# Mutating a minibinder against a bacterial cupin

Target, a bacterial cupin: MNIAVYEFAGEGMQRVFENEKWTVGIKNWKPANDVTGIDCLERHNKTDELFVLVEGACTLVYANEEKNGLVFGAVHMQPNKVYNIPAALWHNTITRKGTKMILIEDSNTSMNNSDILELKEEQIAELRSLA

Starting binder: GTEALIPYMTPEERALHRELVAAADDAKARGDEPAEDRAVRRINRLYRKVYEAHQEDLSKLPGGPELMAEALRLWMAFH

A model of the two together, with the target as the first chain:
Amino acid sequence: MNIAVYEFAGEGMQRVFENEKWTVGIKNWKPANDVTGIDCLERHNKTDELFVLVEGACTLVYANEEKNGLVFGAVHMQPNKVYNIPAALWHNTITRKGTKMILIEDSNTSMNNSDILELKEEQIAELRSLA
Amino acid sequence: GTEALIPYMTPEERALHRELVAAADDAKARGDEPAEDRAVRRINRLYRKVYEAHQEDLSKLPGGPELMAEALRLWMAFH
């Protein structure tokens, strides 16, 4: 029995390891995560998601529902830190070309327990200003 | 293909689908690749939503396994 090694050098995200409890992905830059391509938020209603910045730059954008609508926020990631996206939080990643990240999520995360929020043009402009 | 999803859309979803297809066509005609790409991504997310809402019925159609594979592909591409 040997130690397994996983890597992914392509564009976008690949789930490189999965067991019954956790899924580990390598997430590289893709057009949908570029500042010019960002158009939605996602939430996972039952599960948390962890991000680690390996290389490049990533802004974690998020939104909370408040009385007058969504309120957006942002966290500019630093390498060597672990960021937790708690269950039910609207979020996305805005990255530059060359960005590489590790993500870890509960293997029970699926399209059946996740939502996507389509953003209006003014919301997209606001997210871009936070990147 | 994804045309099998259209009968399962609500009137609101059909209207959105038509609007997004028109937006993609307009962006293509203008040479605005980012706008075209955004419209296409929104169309695909709509297809995923419709598939999820009607998975049981859709799985019974001829081509059900192909629709299931497409829905998974769209989920993987988004994430």

All structures and binding outcomes here are computed rather than measured.

## Round 1: R41L and R45V

Binder R41 touches target A32 and G37 and salt-bridges D39. Binder R45 pairs with target D39 and E118 and lies against C40 and I116. Is the R41L/R45V variant a weaker or stronger partner?

Prediction: Weaker, it appears. No reliable bound structure emerges. Hydrophobic side chains probably cannot replace arginines facing acidic residues.

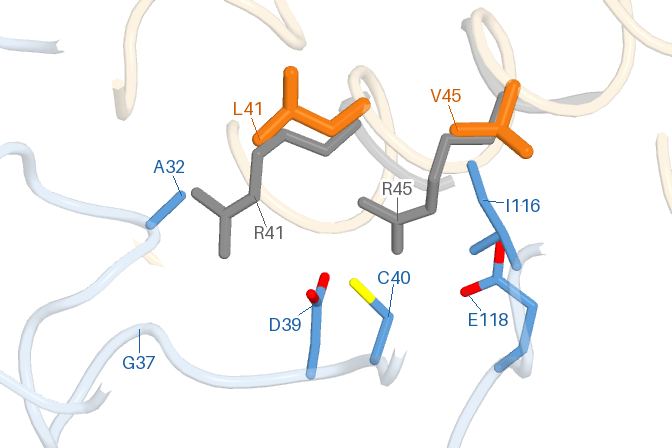
R41L and R45V overlaid on the earlier pose near target A32, D39 and E118, with old side chains gray, new ones orange and target residues blue. Here and below, any dashes link polar atoms that lie close in one sampled model; the text counts only contacts that most of the models share.

## Round 2: R45S and A71W

Binder R45 bridges target D39 and E118, while binder A71 grazes target M111. Is the R45S/A71W variant a stronger binder?

Prediction: No, it is expected to be weaker. Its placement is uncertain. Lost salt bridges, tryptophan's bulk or both could be responsible.

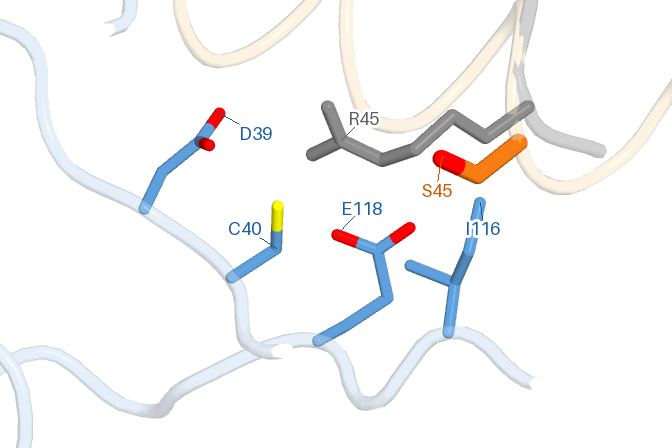
R45S overlaid on the earlier pose near target D39, C40, I116 and E118.

## Round 3: R42M and R45L

Binder R42 and R45, on helix 3, both pair with target E118. Does the R42M/R45L variant bind more tightly than the incumbent, the best design so far?

Prediction: No, less tightly, as modelled. It finds no convincing position, plausibly because neither replacement complements the target's negative charge.

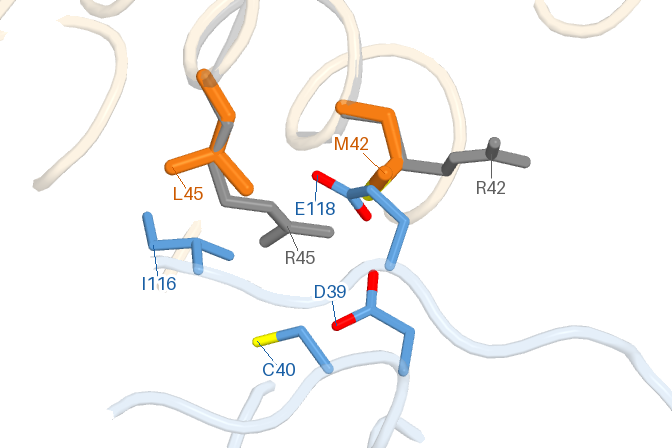
R42M and R45L overlaid on the earlier pose near target D39 and E118.

## Round 4: R42F and E52H

Binder R42 salt-bridges target E118, and binder E52 brushes target M111 and N112. Is the R42F/E52H variant a weaker or stronger partner?

Prediction: Weaker, it appears. Its contacts cannot be assigned reliably. Losing the salt bridge may matter, but either mutation could contribute.

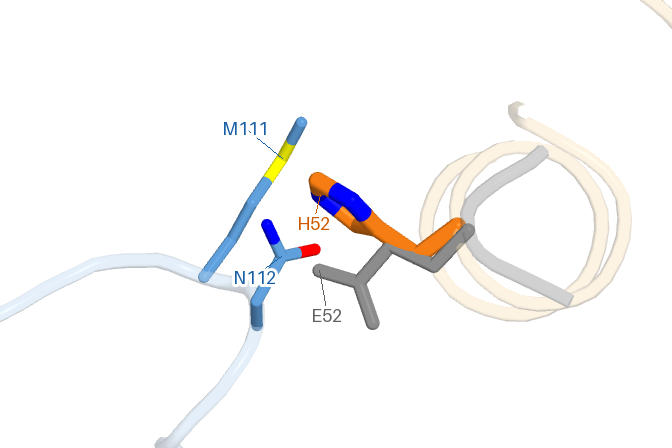
E52H overlaid on the earlier pose beside target M111 and N112.

## Round 5: M76W and F78M

On helix 4, binder M76 rests against target R15. Binder F78 contacts target C40, E42 and I116, with a backbone hydrogen bond to K30. Is the M76W/F78M variant a stronger binder?

Prediction: No, it is expected to bind about as well, so the starting design stays. W76 adds target M13, while M78 retains only I116. Gain and loss may cancel.

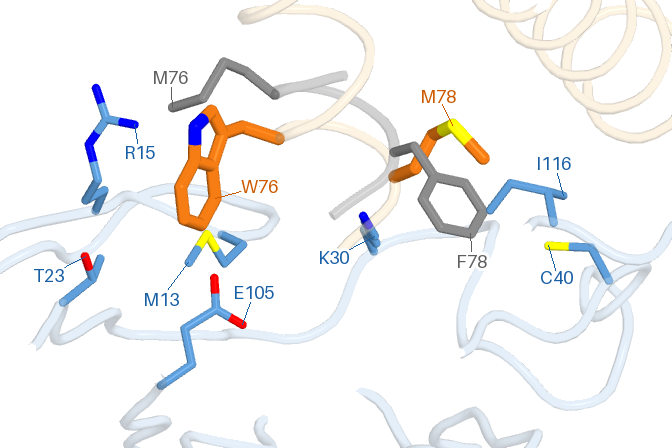
M76W and F78M among target M13, R15, K30, C40 and I116.

## Round 6: L72E

Binder L72, on helix 4, has no consistent target contact. Does the L72E variant bind more tightly than the incumbent?

Prediction: Yes, more tightly, as modelled, and L72E is carried forward. E72 only grazes target M111, while binder W75 trades target S114 for T109. These small changes do not clearly explain the gain.

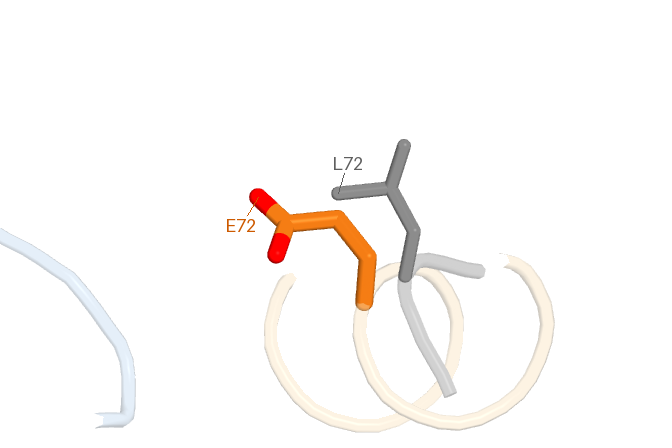
L72E, with no target residue near enough to draw.

## Round 7: R45M and W75N

Binder R45 pairs with target D39 and E118; binder W75 lies against target R15, T109, S110 and M111. Is the R45M/W75N variant a weaker or stronger partner?

Prediction: Far weaker, it appears. No dependable binding arrangement emerges. Removing both a charge and a broad aromatic surface probably undermines both contacting helices.

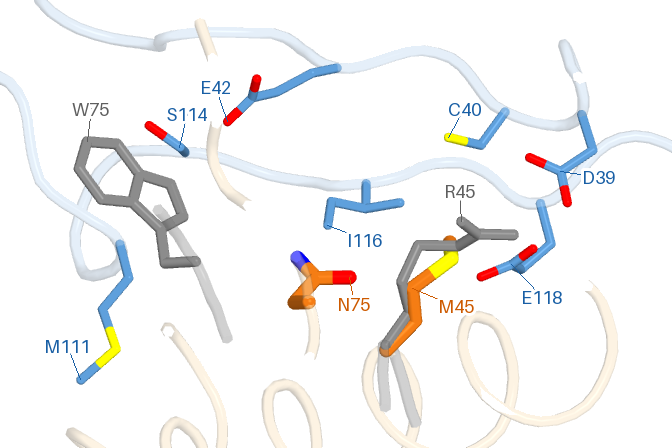
R45M and W75N overlaid on the earlier pose near target D39, M111 and E118.

## Round 8: R45A and M68Q

Binder R45 engages target D39 and E118, whereas binder M68, on helix 4, makes no lasting contact. Is the R45A/M68Q variant a stronger binder?

Prediction: No, its computed binding is much weaker. Its placement is unresolved. Alanine's lack of reach and charge is the likelier cause, although M68Q may contribute.

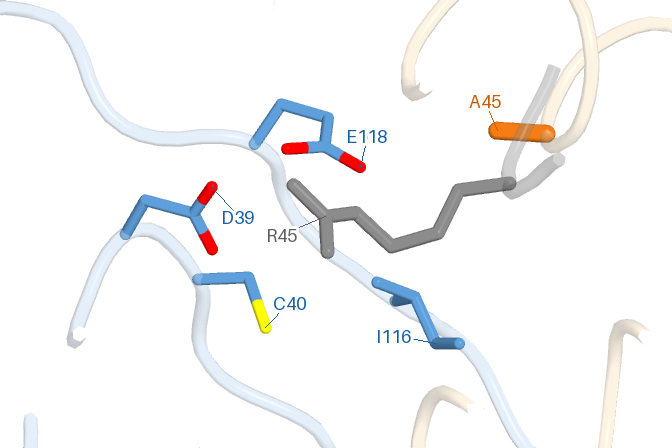
R45A beside target D39, C40, I116 and E118.

## Round 9: R38L and H79M

Binder R38 salt-bridges target D39 and E121, near the like-charged R128. The binder's terminal H79 touches target M13 and makes backbone hydrogen bonds to K27 and K30. Does the R38L/H79M variant bind more tightly than the incumbent?

Prediction: No, less tightly, as modelled. L38 still touches target D39, M79 keeps M13 and K27, and binder W75 regains target S114. The lost salt bridges and K30 bond probably outweigh that gain.

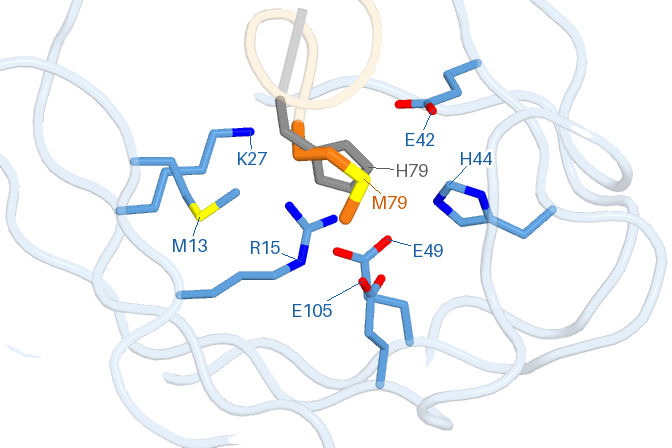
H79M among target M13, K27, E42, E49 and E105.

## Round 10: F78G and H79R

Binder F78 sits against target C40, E42 and I116, and binder H79 against target M13; both make backbone hydrogen bonds to K30. Is the F78G/H79R variant a weaker or stronger partner?

Prediction: Far stronger, it appears, and both mutations are kept. G78 makes little contact, but R79 salt-bridges target E42, E49 and E105 and hydrogen-bonds to H44. This acidic cluster seems to suit arginine despite nearby target R15. Glycine may supply room or flexibility, so neither mutation earns sole credit.

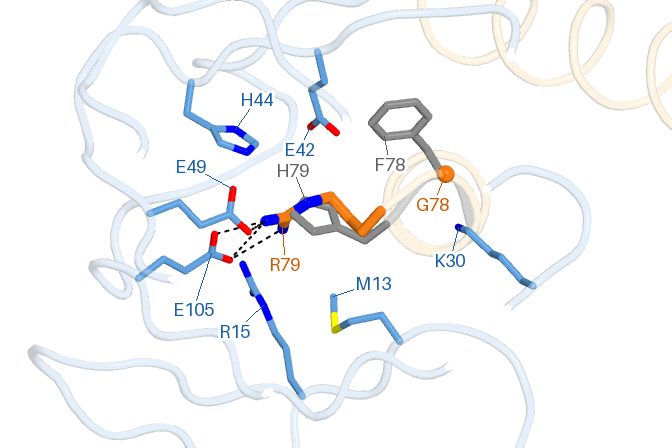
F78G and H79R among target K30, E42, H44, E49 and E105.

## Round 11: R45H and W75L

Binder R45 still pairs with target D39 and E118. Binder W75 covers target T109, S110, M111 and S114 and hydrogen-bonds to E42. Is the R45H/W75L variant a stronger binder?

Prediction: No, it is expected to be far weaker. No trustworthy pose results. Histidine is shorter than arginine and mostly neutral, and leucine is smaller than tryptophan, so both sites probably suffer.

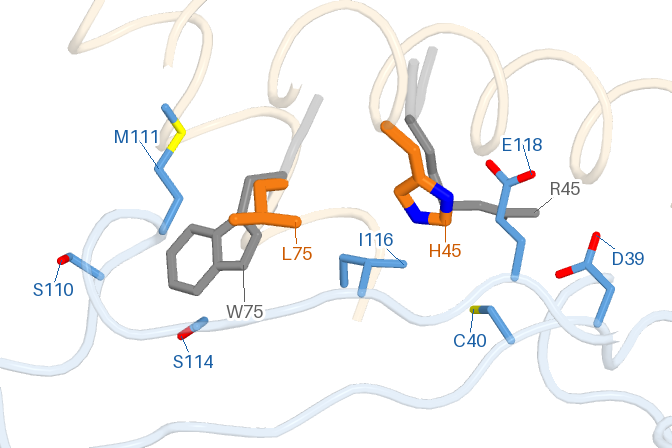
R45H and W75L near target D39, S110, M111 and E118.

## Round 12: R48V and M68H

Binder R48, on helix 3, touches target M111 and hydrogen-bonds to the backbone of M111 and S114. Binder M68 has no regular target partner. Does the R48V/M68H variant bind more tightly than the incumbent?

Prediction: Yes, more tightly, as modelled, and both mutations are carried forward. V48 makes no persistent contact, H68 settles against target M111, and binder W75 loses its bond to target E42. The new packing may help, but the contacts do not fully explain the gain.

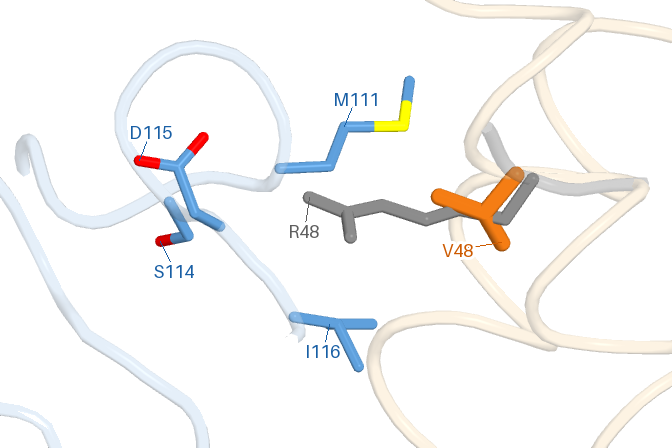
R48V beside target M111, S114, D115 and I116.

## Round 13: R42H and W75S

Binder R42 now only skims target D39 and E118, while binder W75 covers target T109, S110, M111 and S114. Is the R42H/W75S variant a weaker or stronger partner?

Prediction: Much weaker, it appears. H42 and S75 merely graze target E118 and R15, respectively. The binder shifts: its K49 and E52 meet the target's M111 loop, but its R38 loses both salt bridges. Tryptophan may hold the orientation, though its effect is not isolated.

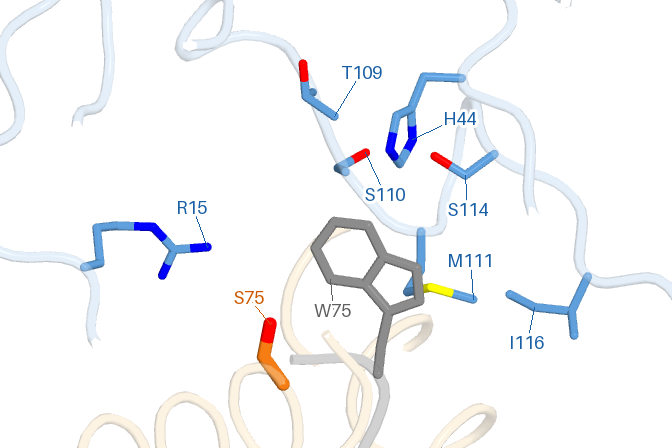
W75S near target R15, T109, S110, M111 and S114.

## Round 14: D37N

Binder D37, on helix 3, lightly brushes target P31. Is the D37N variant a stronger binder?

Prediction: No, computed binding is about the same, and the incumbent stays. N37 has no stable contact, suggesting that this peripheral charge matters little.

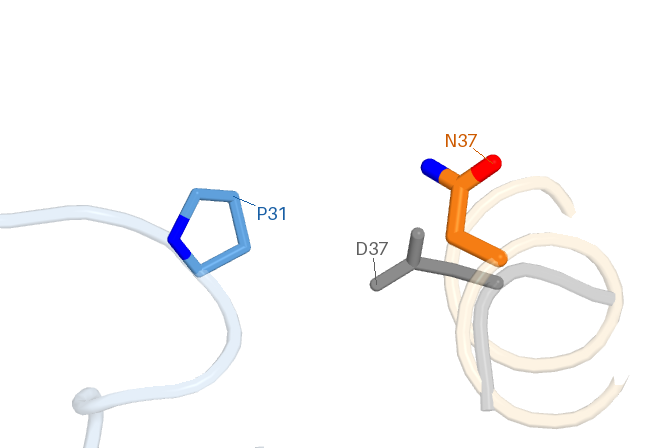
D37N beside target P31.

## Round 15: R45L

Binder R45 salt-bridges target D39 and E118 and lies along C40 and I116. Does the R45L variant bind more tightly than the incumbent?

Prediction: No, less tightly, as modelled. L45 still touches target I116 and E118, and binder K49 picks up a salt bridge to E118. This lone mutation suggests that packing cannot replace arginine's charge and reach, consistent with every earlier substitution here.

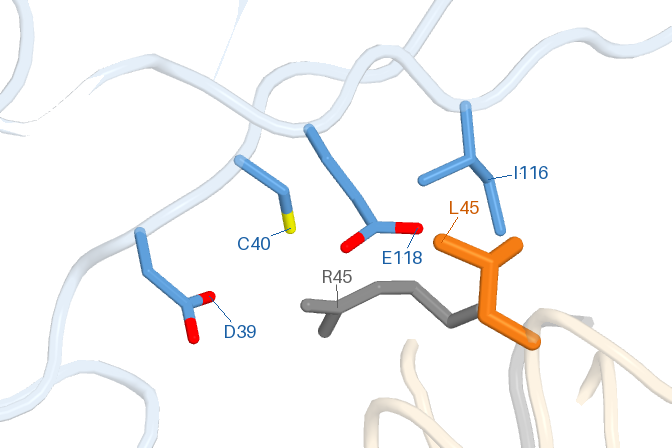
R45L beside target D39, C40, I116 and E118.

## Round 16: R38H and R79N

Binder R38 pairs with target D39 and E121, and binder R79 with target E42, E49 and E105. Is the R38H/R79N variant a weaker or stronger partner?

Prediction: Weaker, it appears. H38 hydrogen-bonds to target D39, and N79 keeps only the backbone bond to target K30. Shorter, largely neutral side chains probably serve these acidic patches less well.

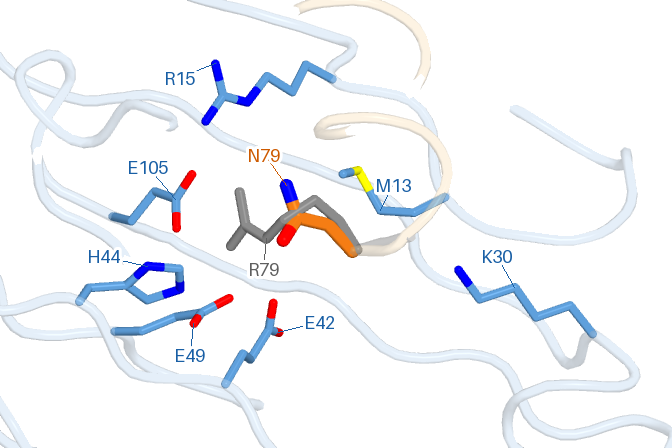
R79N among target K30, E42, H44, E49 and E105.

## What the target wants

The best design carries R48V, M68H, L72E, F78G and H79R, and is predicted to bind far better than the start.

Final binder: GTEALIPYMTPEERALHRELVAAADDAKARGDEPAEDRAVRRINRLYVKVYEAHQEDLSKLPGGPELHAEAERLWMAGR

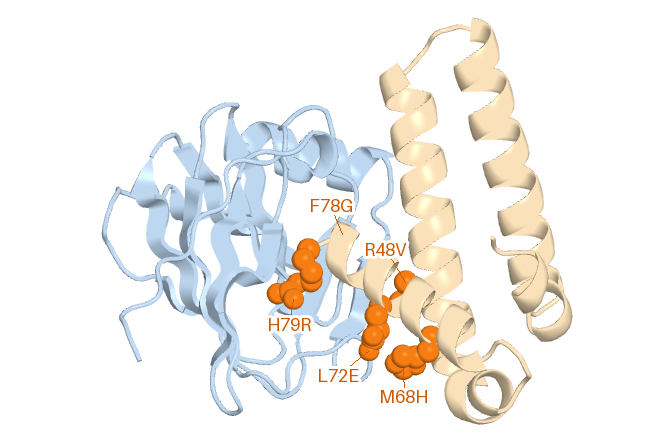
The final complex, with the target pale blue, the binder pale orange and side chains that differ from the start as orange spheres.

The predictions favor long, positive side chains facing the target's acids: binder R38, R41 and R45 against the patch of target D39, E118 and E121, and binder R79, preceded by glycine, against target E42, E49 and E105. Of these, only R45 is tested alone.

They also favor a large aromatic at binder position 75, against the target loop around M111, a residue that binder Y51, H68 and E72 also touch. Binder position 37 tolerates losing its charge, and position 48 accepts valine when paired with H68. The changes to avoid are those that accompany weaker predicted binding: shrinking W75, or replacing the acid-facing arginines with short or hydrophobic residues.